# Redesigning a Minibinder Against Thioredoxin-Dependent Peroxiredoxin

The target is thioredoxin-dependent peroxiredoxin; the sequence used may be one domain of it.

Target sequence: MTLQVGDKAPDFTLPDQSGAEVRLSERLRHKTVVLYFYPKDNTRGCTAEACSFRDGYESFTDAGAEVIGVSSDTVASHEKFAGRYELPFTLLSDRDRAVRRQYGATTLGVVPGRITFVIDQGGTIRHAFSSMMNVGAHVDDALAVVKKVQEEAAGAAAAGAGGEGPTSAEEAAGGDGGEAGSTR

Starting binder sequence: SKREKLEALFKALLELKQEFIQLRNNPEIYYRDFRHYRRYRYRNGRDGRDGRDGGSEEDDFDDFKRWFYFMFIEDYLEILRAMIYVYNQ

Here is the predicted structure of the unmutated complex.
């Protein structure tokens, strides 16, 4: 079953296109992750999707996110695919499709789907979108969600800074809560 | 069950068909996706320009139509193979 908004993202470790091990929970400590599953390197839809993420990648990094693609292709295939299309983001090799199954990114376990998740730094899925042909929506919709997650984090930090200084000892002293709550 | 699996795959096929028709009827949406792919080819200096063979917008559109139809065929055949596999189980 495909994971849904509100679910916790299963952790995993997979090799990237350089052969280095990548652990999802470690990346989430630093950034929101756009995790997209695609069927196969070098097909028309997968290439267009990867190039669309590449061409929008600065917007993702400006919003505190990184993009990670997952397929069952080999590390060597990912290295060639990323090199050929100058992809600036991580491609992970899920050779036995175990991670794809954990995320439910298949139809009946037989057809690998095209699905994009946005996972916040707390490991919560904030977005799940599936479409085989509308590859641009994978990028556009994920970016909108990443920006919203960033805005919520910035709002929470501002409210916490306004309210936390004087009350952190026991949270008793004085009206320190009101002035920084700009969105609330 | 086998019946439930076949029904789900048939639904996936119908959804793919509907996506194809919608995109075919609104080519500006997926032509943008094609341009992202095409932009890489120009930037890497395969010919370094728009009209490498005296080309034009007509050459881009012909390439786009072939690209779009083959993208659909690739996905369609994968679902069909899955249906045949399930049917024979």
């Amino acid at each position: 079953m495909t994971l849904q908004v509100g679910d916790k993202a299963p952790d995993f470790t997979l090799p990237d296109q350089s052969g280095a091990e990548v652990r999802l929970s470690e990346r989430l400590r630093h950034k929101t992750v756009v995790l997209y599953f695609y069927p196969k390197d070098n097909t028309r839809g997968c290439t267009a999707e990867a190039c669309s993420f590449r061409d929008g990648y600065e917007s993702f990094t400006d919003a505190g996110a990184e993009v990670i693609g997952v397929s069952s292709d080999t590390v060597a295939s990912h290295e060639k695919f990323a090199g050929r299309y100058e992809l600036p983001f991580t491609l992970l090799s899920d050779r036995d499709r175990a991670v794809r199954r954990q995320y439910g990114a298949t139809t009946l376990g037989v057809v690998p789907g095209r699905i994009t998740f946005v996972i916040d730094q707390g490991g919560t899925i904030r977005h799940a979108f599936s479409s085989m042909m509308n590859v641009g929506a994978h990028v556009d919709d994920a970016l909108a969600v990443v920006k919203k997650v960033q805005e919520e984090a910035a709002g929470a930090a501002a409210a916490g800074a306004g309210g936390e200084g004087p009350t952190s000892a026991e949270e008793a002293a004085g009206g320190d809560g009101g002035e920084a709550g700009s969105t609330r | 069950s086998k019946r439930e699996k076949l029904e789900a795959l048939f639904k996936a096929l119908l959804e793919l068909k509907q996506e194809f028709i919608q995109l075919r009827n609104n080519p500006e949406i997926y032509y943008r996706d094609f341009r992202h792919y095409r932009r890489y080819r120009y930037r890497n200096g395969r010919d370094g320009r728009d009209g490498r063979d005296g080309g034009s917008e007509e050459d881009d559109f012909d390439d786009f139509k072939r690209w779009f139809y083959f993208m659909f065929i690739e996905d369609y055949l994968e679902i069909l193979r899955a249906m045949i596999y399930v049917y024979n189980q």

Every structure and every outcome described here is computed, not measured, so whether any of these designs really binds is unknown.

## Trial 1: E74I

The first candidate replaces E74, in the binder's helix 3, with isoleucine, and it is predicted to weaken binding. In the starting design, which serves as the first incumbent, E74 forms a salt bridge with the target's R44, hydrogen-bonds to that residue's backbone and rests against it. The model cannot place I74 with confidence, so no new contacts can be read. A likely reason is that isoleucine has neither the charge nor the hydrogen-bonding groups to replace what glutamate offers an arginine. The incumbent keeps E74.

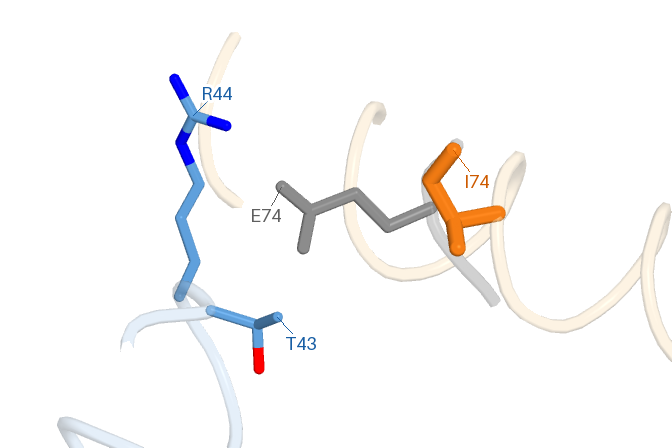
Close-up of E74I, with the old side chain in gray, the new one in orange and target residues T43 and R44 in blue. Throughout, dashed lines are the polar contacts of just the one model drawn; the text follows the consensus of the predictions, so the two can differ.

## Trial 2: L23V, F72L and D75M

This candidate combines three replacements, L23V in helix 1 with F72L and D75M in helix 3, and it is expected to be a much weaker binder than the incumbent. Before the change, binder residues L23 and F72 both lie against the target's M133, while D75 lies against M132. Afterwards, none of the three new side chains has a confidently modelled position. Two of the replacements trim hydrophobic bulk facing M133 and the third removes a charge, any of which could contribute. The trial cannot say which matters most. All three are dropped.

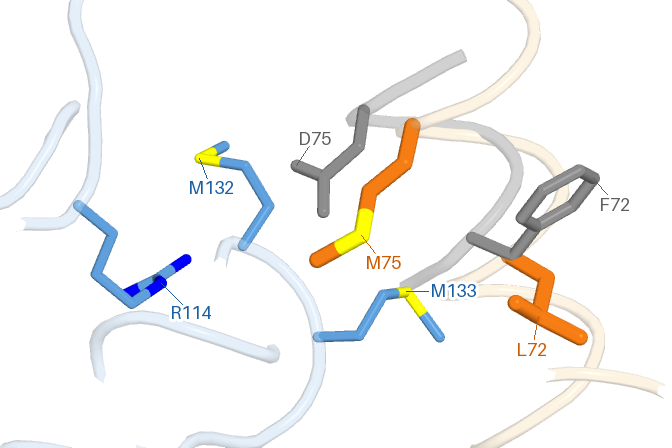
Close-up of D75M and F72L, with target residues R114, M132 and M133.

## Trial 3: E19V

Replacing E19, in the middle of helix 1, with valine is predicted to destabilize the complex severely. In the incumbent, E19 hydrogen-bonds to the target's S131 and to the backbone of M133, and also rests against M133. V19 has no reliable modelled position. Valine's side chain cannot hydrogen-bond, which probably leaves these polar partners unsatisfied. The incumbent stands.

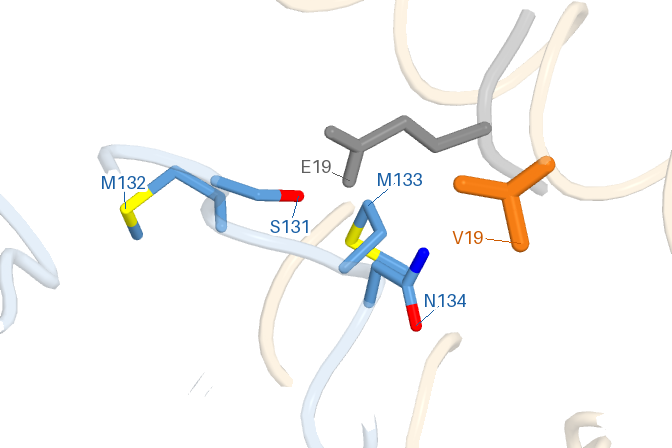
Close-up of E19V, with target residues S131, M132, M133 and N134.

## Trial 4: R32E

The R32E candidate, altered in helix 2, is predicted to bind about as well as the incumbent. R32 forms a salt bridge with the target's D140; E32, which carries the opposite charge, holds no lasting contact with the target. Elsewhere, binder residue L23 gains contact with N134, and R41 comes near the target's R84, a pairing of like charges. Losing a salt bridge would ordinarily suggest a cost, and the contacts do not explain why none appears. The replacement is not carried forward.

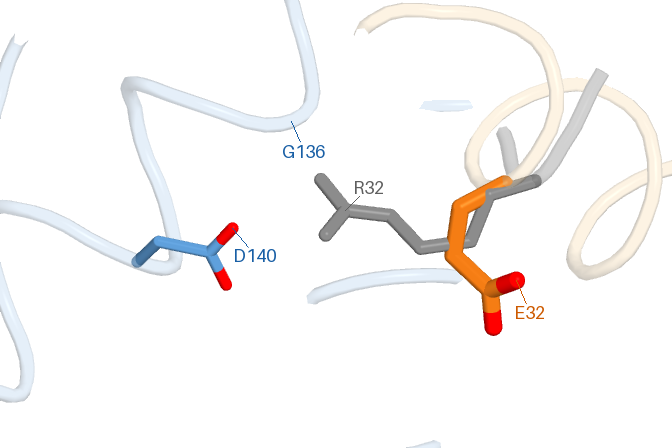
Close-up of R32E, with target residues G136 and D140.

## Trial 5: E19L

This candidate returns to position 19 with leucine, and it underperforms the incumbent by a wide margin in silico. The hydrogen bonds from E19 to S131 and to the backbone of M133 are again at stake, and L19 has no confident placement. Leucine is bulkier than valine but equally nonpolar, so extra hydrophobic size does not seem to make up for lost polarity here. E19 remains.

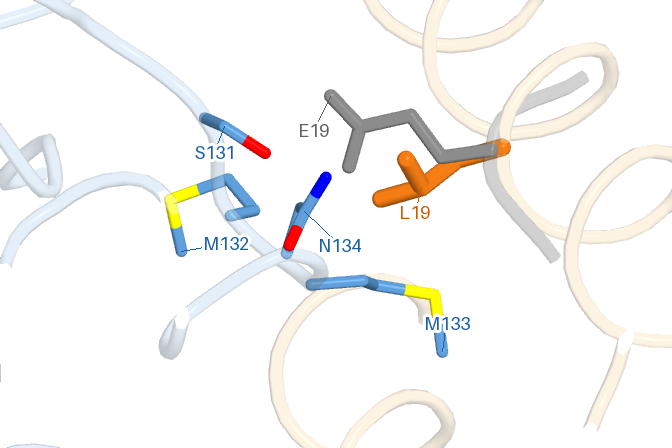
Close-up of E19L, with the variant laid onto the earlier design's pose and target residues S131, M132, M133 and N134 shown.

## Trial 6: E19D

With aspartate at position 19, the candidate is expected to be a weaker binder than the incumbent. D19 still touches the target's M133, but the hydrogen bonds to S131 and to the backbone of M133 are gone. Aspartate keeps glutamate's negative charge on a shorter side chain, so reach is the probable difficulty. The incumbent again keeps E19.

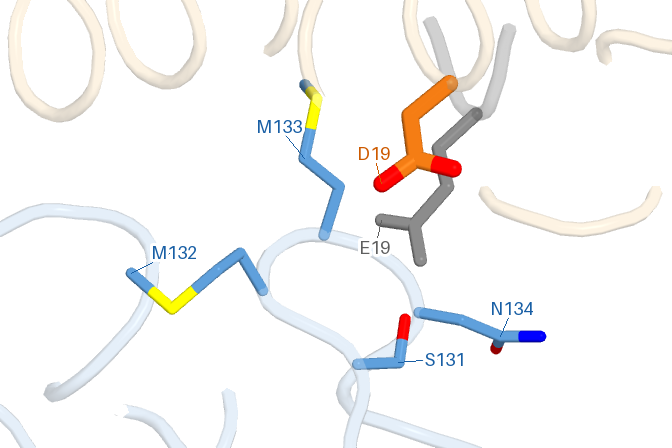
Close-up of E19D, with target residues S131, M132, M133 and N134.

## Trial 7: Y40R

Replacing Y40, in helix 2, with arginine leaves predicted binding essentially unchanged. The tyrosine hydrogen-bonds to the backbone of the target's R84 and lies against R84 and Y85, whereas R40 keeps no steady contact. Binder residue L23 gains contact with N134, while R39 now sits near R54, like charge beside like. The tyrosine's contacts may contribute little in this pose, though the model does not show why their loss goes unpunished. The incumbent is retained.

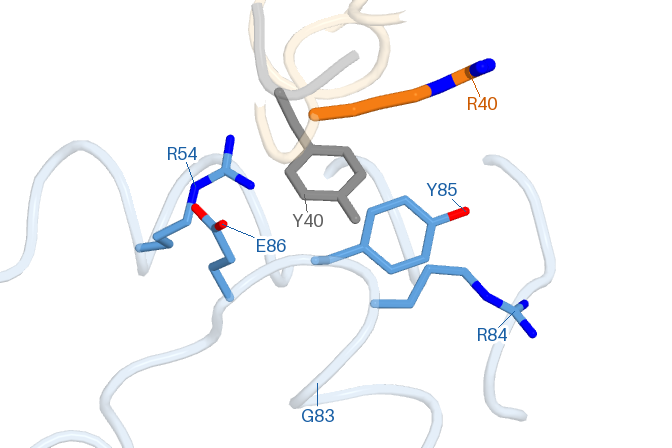
Close-up of Y40R, with target residues R54, G83, R84, Y85 and E86.

## Trial 8: F68I

The F68I candidate, changed in helix 3, performs on a par with the incumbent in silico. F68 lies against the target's M133, and I68 makes only marginal contact with it. Isoleucine is still hydrophobic, which may be enough at this spot even without the aromatic ring. With no predicted gain, F68 stays.

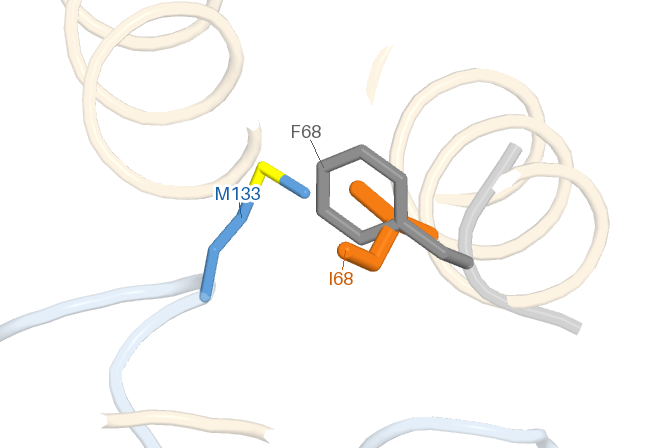
Close-up of F68I, with target residue M133.

## Trial 9: F20V

Placing valine at position 20, in helix 1, is predicted to weaken binding. F20 is another binder residue that rests on the target's M133; V20 cannot be positioned confidently. Valine is much smaller and lacks the ring, so it probably covers the methionine less well. The replacement is rejected.

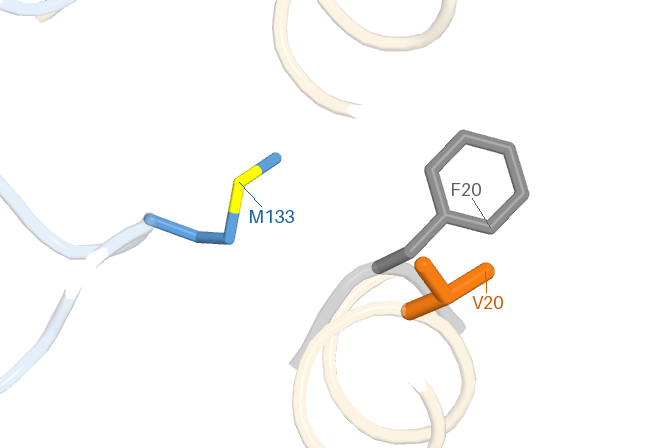
Close-up of F20V, with target residue M133.

## Trial 10: E74Q, D75T and E78D

This candidate makes three replacements in helix 3, E74Q, D75T and E78D, and together they are predicted to destabilize the complex. E74 has its salt bridge and backbone hydrogen bond to the target's R44, D75 touches M132, and E78 has no steady contact to lose. None of the new residues is confidently placed. Two of the three replacements remove a negative charge, which may hurt near R44, but their separate effects cannot be told apart. The incumbent is still the starting design.

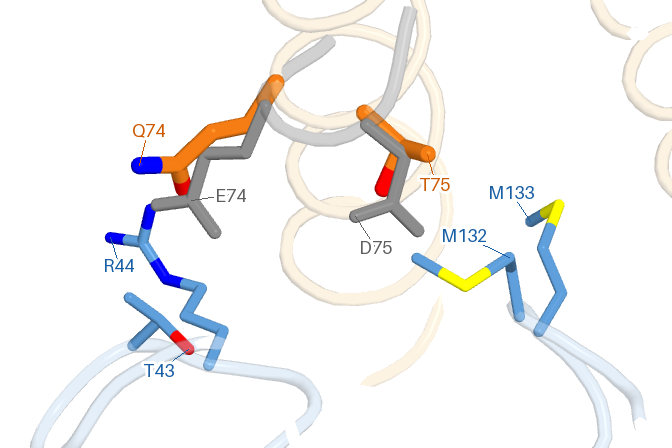
Close-up of E74Q and D75T, with target residues T43, R44, M132 and M133.

## Trial 11: E15I

Replacing E15, in helix 1, with isoleucine is predicted to strengthen binding greatly. E15 makes no steady contact with the target, while I15 lies against L108. The whole pose also shifts: binder residues A8 and L9 now meet V110, and L16 meets M132, while A8 leaves L108, D33 leaves V135 and H36 loses its hydrogen bond to D55. A hydrophobic side chain suits a leucine better than a charged one does, though the shifted pose may account for part of the gain. E15I is carried forward, and this candidate becomes the incumbent.

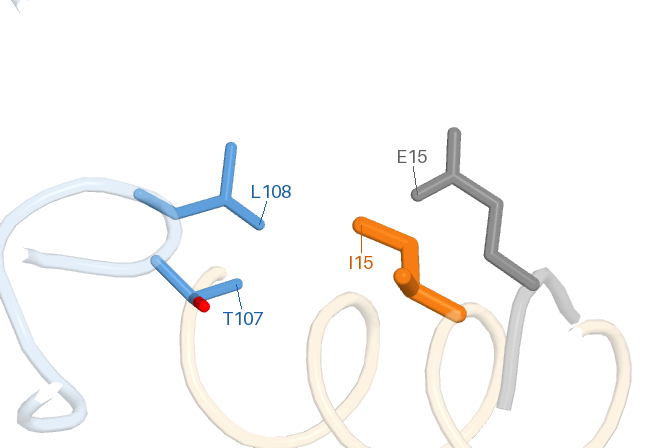
Close-up of E15I, with target residues T107 and L108.

## Trial 12: D75E

With glutamate in place of D75, in helix 3, the candidate outperforms the incumbent in silico. In the shifted pose, D75 only grazes the target's R114, M132 and M133; E75 forms a salt bridge with R114. The two residues carry the same charge, so glutamate's extra length is the likely advantage. D75E joins E15I in the new incumbent.

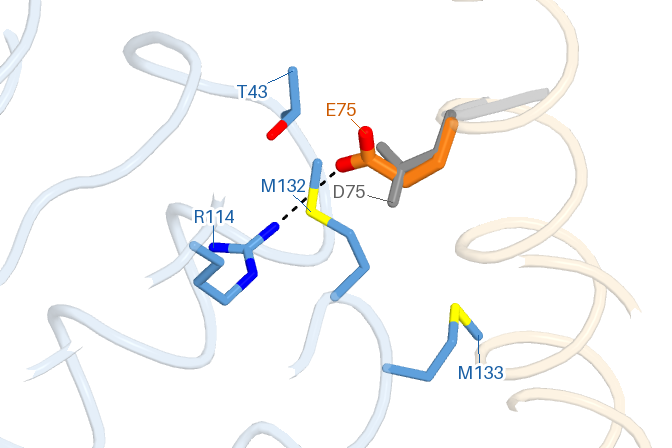
Close-up of D75E, with target residues T43, R114, M132 and M133.

## Trial 13: A8L, Y40Q and F70L

This candidate combines A8L in helix 1, Y40Q in helix 2 and F70L in helix 3, and it is expected to be a far weaker binder than the incumbent. L8 still meets the target's V110, and L70 still meets R44, as their predecessors do. Y40 sits against A48 and C51; Q40 instead hydrogen-bonds to R54 and to the backbone of R84, and touches Y85. Y30 and Y37 gain contacts with N134 and T47, but H36 loses G136, V139 and its hydrogen bond to D140. Those losses around H36 may contribute, but the trial does not reveal which replacement is responsible. None is kept.

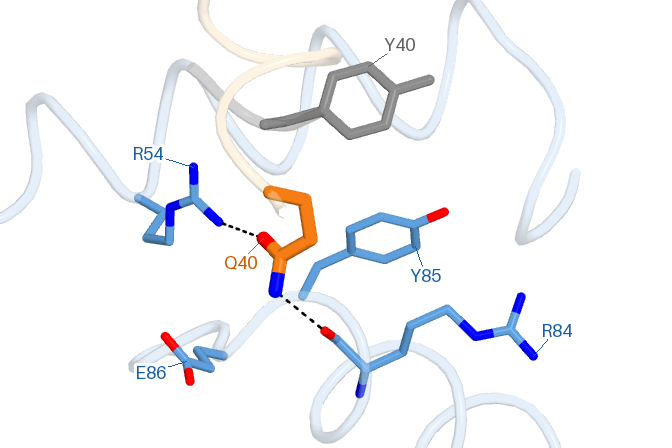
Close-up of Y40Q, with the old binder laid onto the new pose and target residues R54, R84, Y85 and E86 shown.

## Trial 14: H36Y

Tyrosine at position 36, in helix 2, is predicted to weaken binding. H36 touches the target's S52, G136, V139 and D140 and hydrogen-bonds to S52 and D140. Y36 keeps all of these except the hydrogen bond to S52. Nearby, R32 gains contact with A137 and Y40 loses A48. Tyrosine's larger side chain may fit less comfortably, but such small changes do not settle the matter. H36 stays in the incumbent.

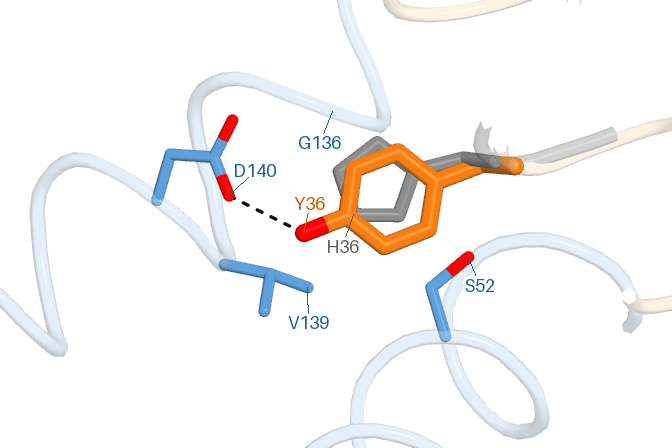
Close-up of H36Y, with target residues S52, G136, V139 and D140.

## Trial 15: F20Y, D33N and W67Q

The next candidate carries F20Y in helix 1, D33N in helix 2 and W67Q in helix 3, and the set is predicted to stabilize the complex relative to the incumbent. Y20 makes only slight contact with the target's M133, where F20 rests firmly. N33 keeps the hydrogen bond to the backbone of G136 and adds others to N134 and to the backbone of V135. Q67 gives up W67's packing against R44 and A48 for a hydrogen bond to R44. Elsewhere, K11 reaches L108, the backbone of Y40 hydrogen-bonds to D55, and R43 gains contact with R54 while losing packing against D55. The added polar contacts plausibly help, but the credit cannot be divided. All three replacements enter the new incumbent.

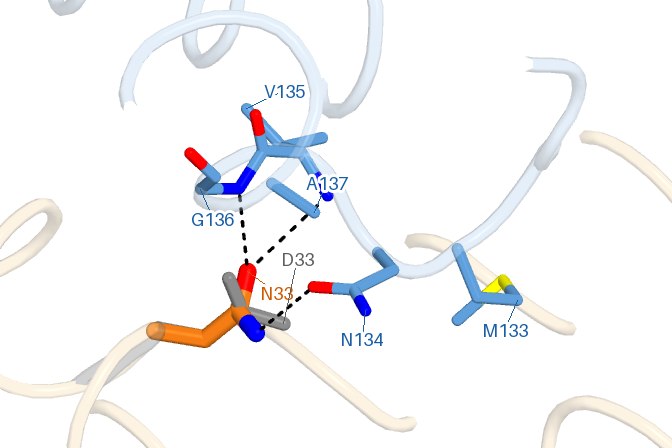
Close-up of D33N, with target residues M133, N134, V135, G136 and A137.

## Trial 16: E78Q

Replacing E78, near the end of helix 3, with glutamine makes no real difference to predicted binding. E78 only skims the target's K40, and Q78 has no steady contact at all. The opposite charges of E78 and K40 probably count for little when contact is this slight. E78 is retained.

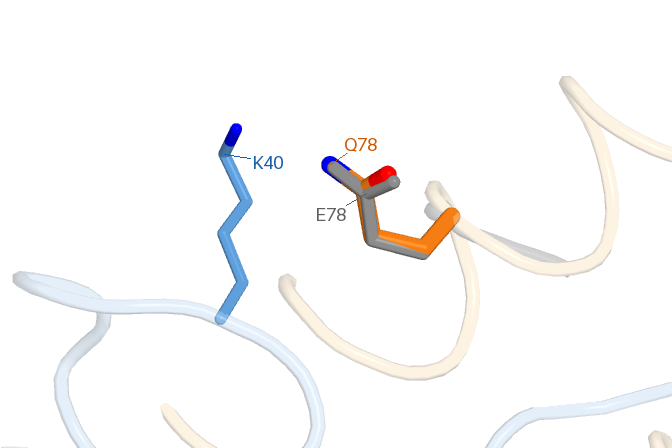
Close-up of E78Q, with target residue K40.

## Trial 17: F70L

Leucine at position 70, in helix 3, gives a candidate predicted to match the incumbent. Both F70 and L70 lie against the target's R44, and the only other change is that K11 loses contact with L108. The aromatic ring therefore seems dispensable here, since a smaller hydrophobic residue keeps the same contact. The incumbent is unchanged.

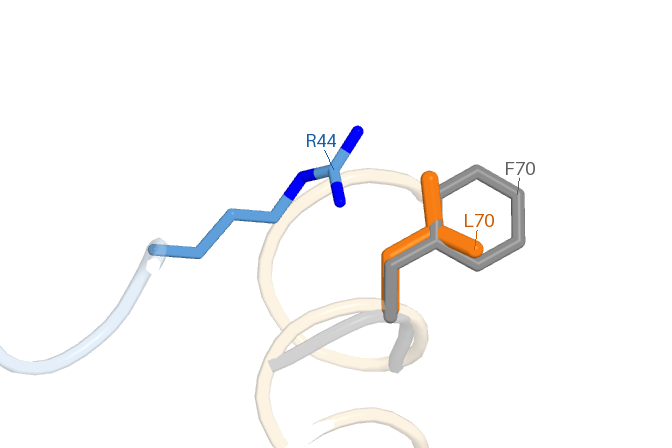
Close-up of F70L, with target residue R44.

## The Final Design

The best design is the incumbent from Trial 15, which carries E15I, F20Y, D33N, W67Q and D75E. It is predicted to bind far more strongly than the starting design, and its interface is modelled with confidence.

Final binder sequence: SKREKLEALFKALLILKQEYIQLRNNPEIYYRNFRHYRRYRYRNGRDGRDGRDGGSEEDDFDDFKRQFYFMFIEEYLEILRAMIYVYNQ

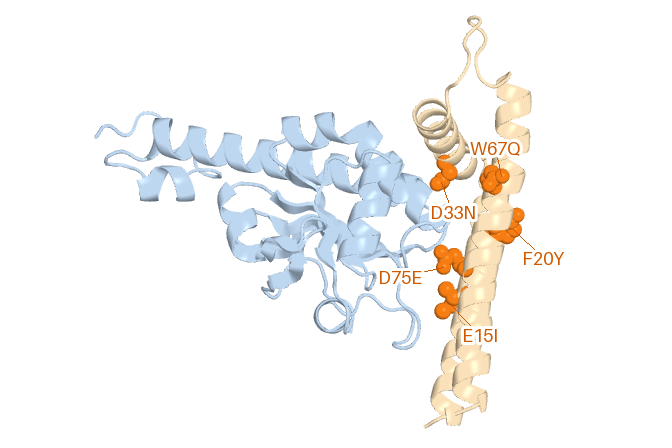
The whole final complex, with the target in pale blue, the binder in pale orange and the side chains that differ from the start shown as orange spheres.

## What This Target Wants from a Binder

The predictions favor a binder that matches hydrophobic loops with hydrophobic side chains and places acids of the right length beside the target's polar and positive groups.

On helix 1, position 15 favors isoleucine, which meets L108, over a glutamate that touches nothing. Position 19 has the clearest demand: glutamate, with both its charge and its length. Valine and leucine are predicted to be far worse there, and aspartate worse. Position 20 disfavors valine; phenylalanine serves well, and tyrosine is acceptable within a winning set, though its own effect is unknown.

On helix 3, position 74 favors glutamate facing R44. Isoleucine alone is predicted to be worse, and glutamine appears only in a losing set. Position 75 favors glutamate, long enough to pair with R114, over aspartate. Methionine and threonine there also belong to losing sets, so their own effects remain unproven.

On helix 2, histidine is preferred to tyrosine at position 36, for reasons the contacts leave unclear. Asparagine at position 33 and glutamine at position 67 offer hydrogen bonds to the target, but they arrived together with F20Y and share its credit.

Other positions look more forgiving. R32E, Y40R and F68I in the original pose, and E78Q and F70L in the final one, change little in the predictions. A visible contact is therefore not always an important one, and a tolerance seen in one pose may not hold in another.

The main things to avoid are nonpolar or shortened replacements at position 19, loss of the acid at position 74, and several simultaneous changes at contact positions, which can hide the cause of a failure.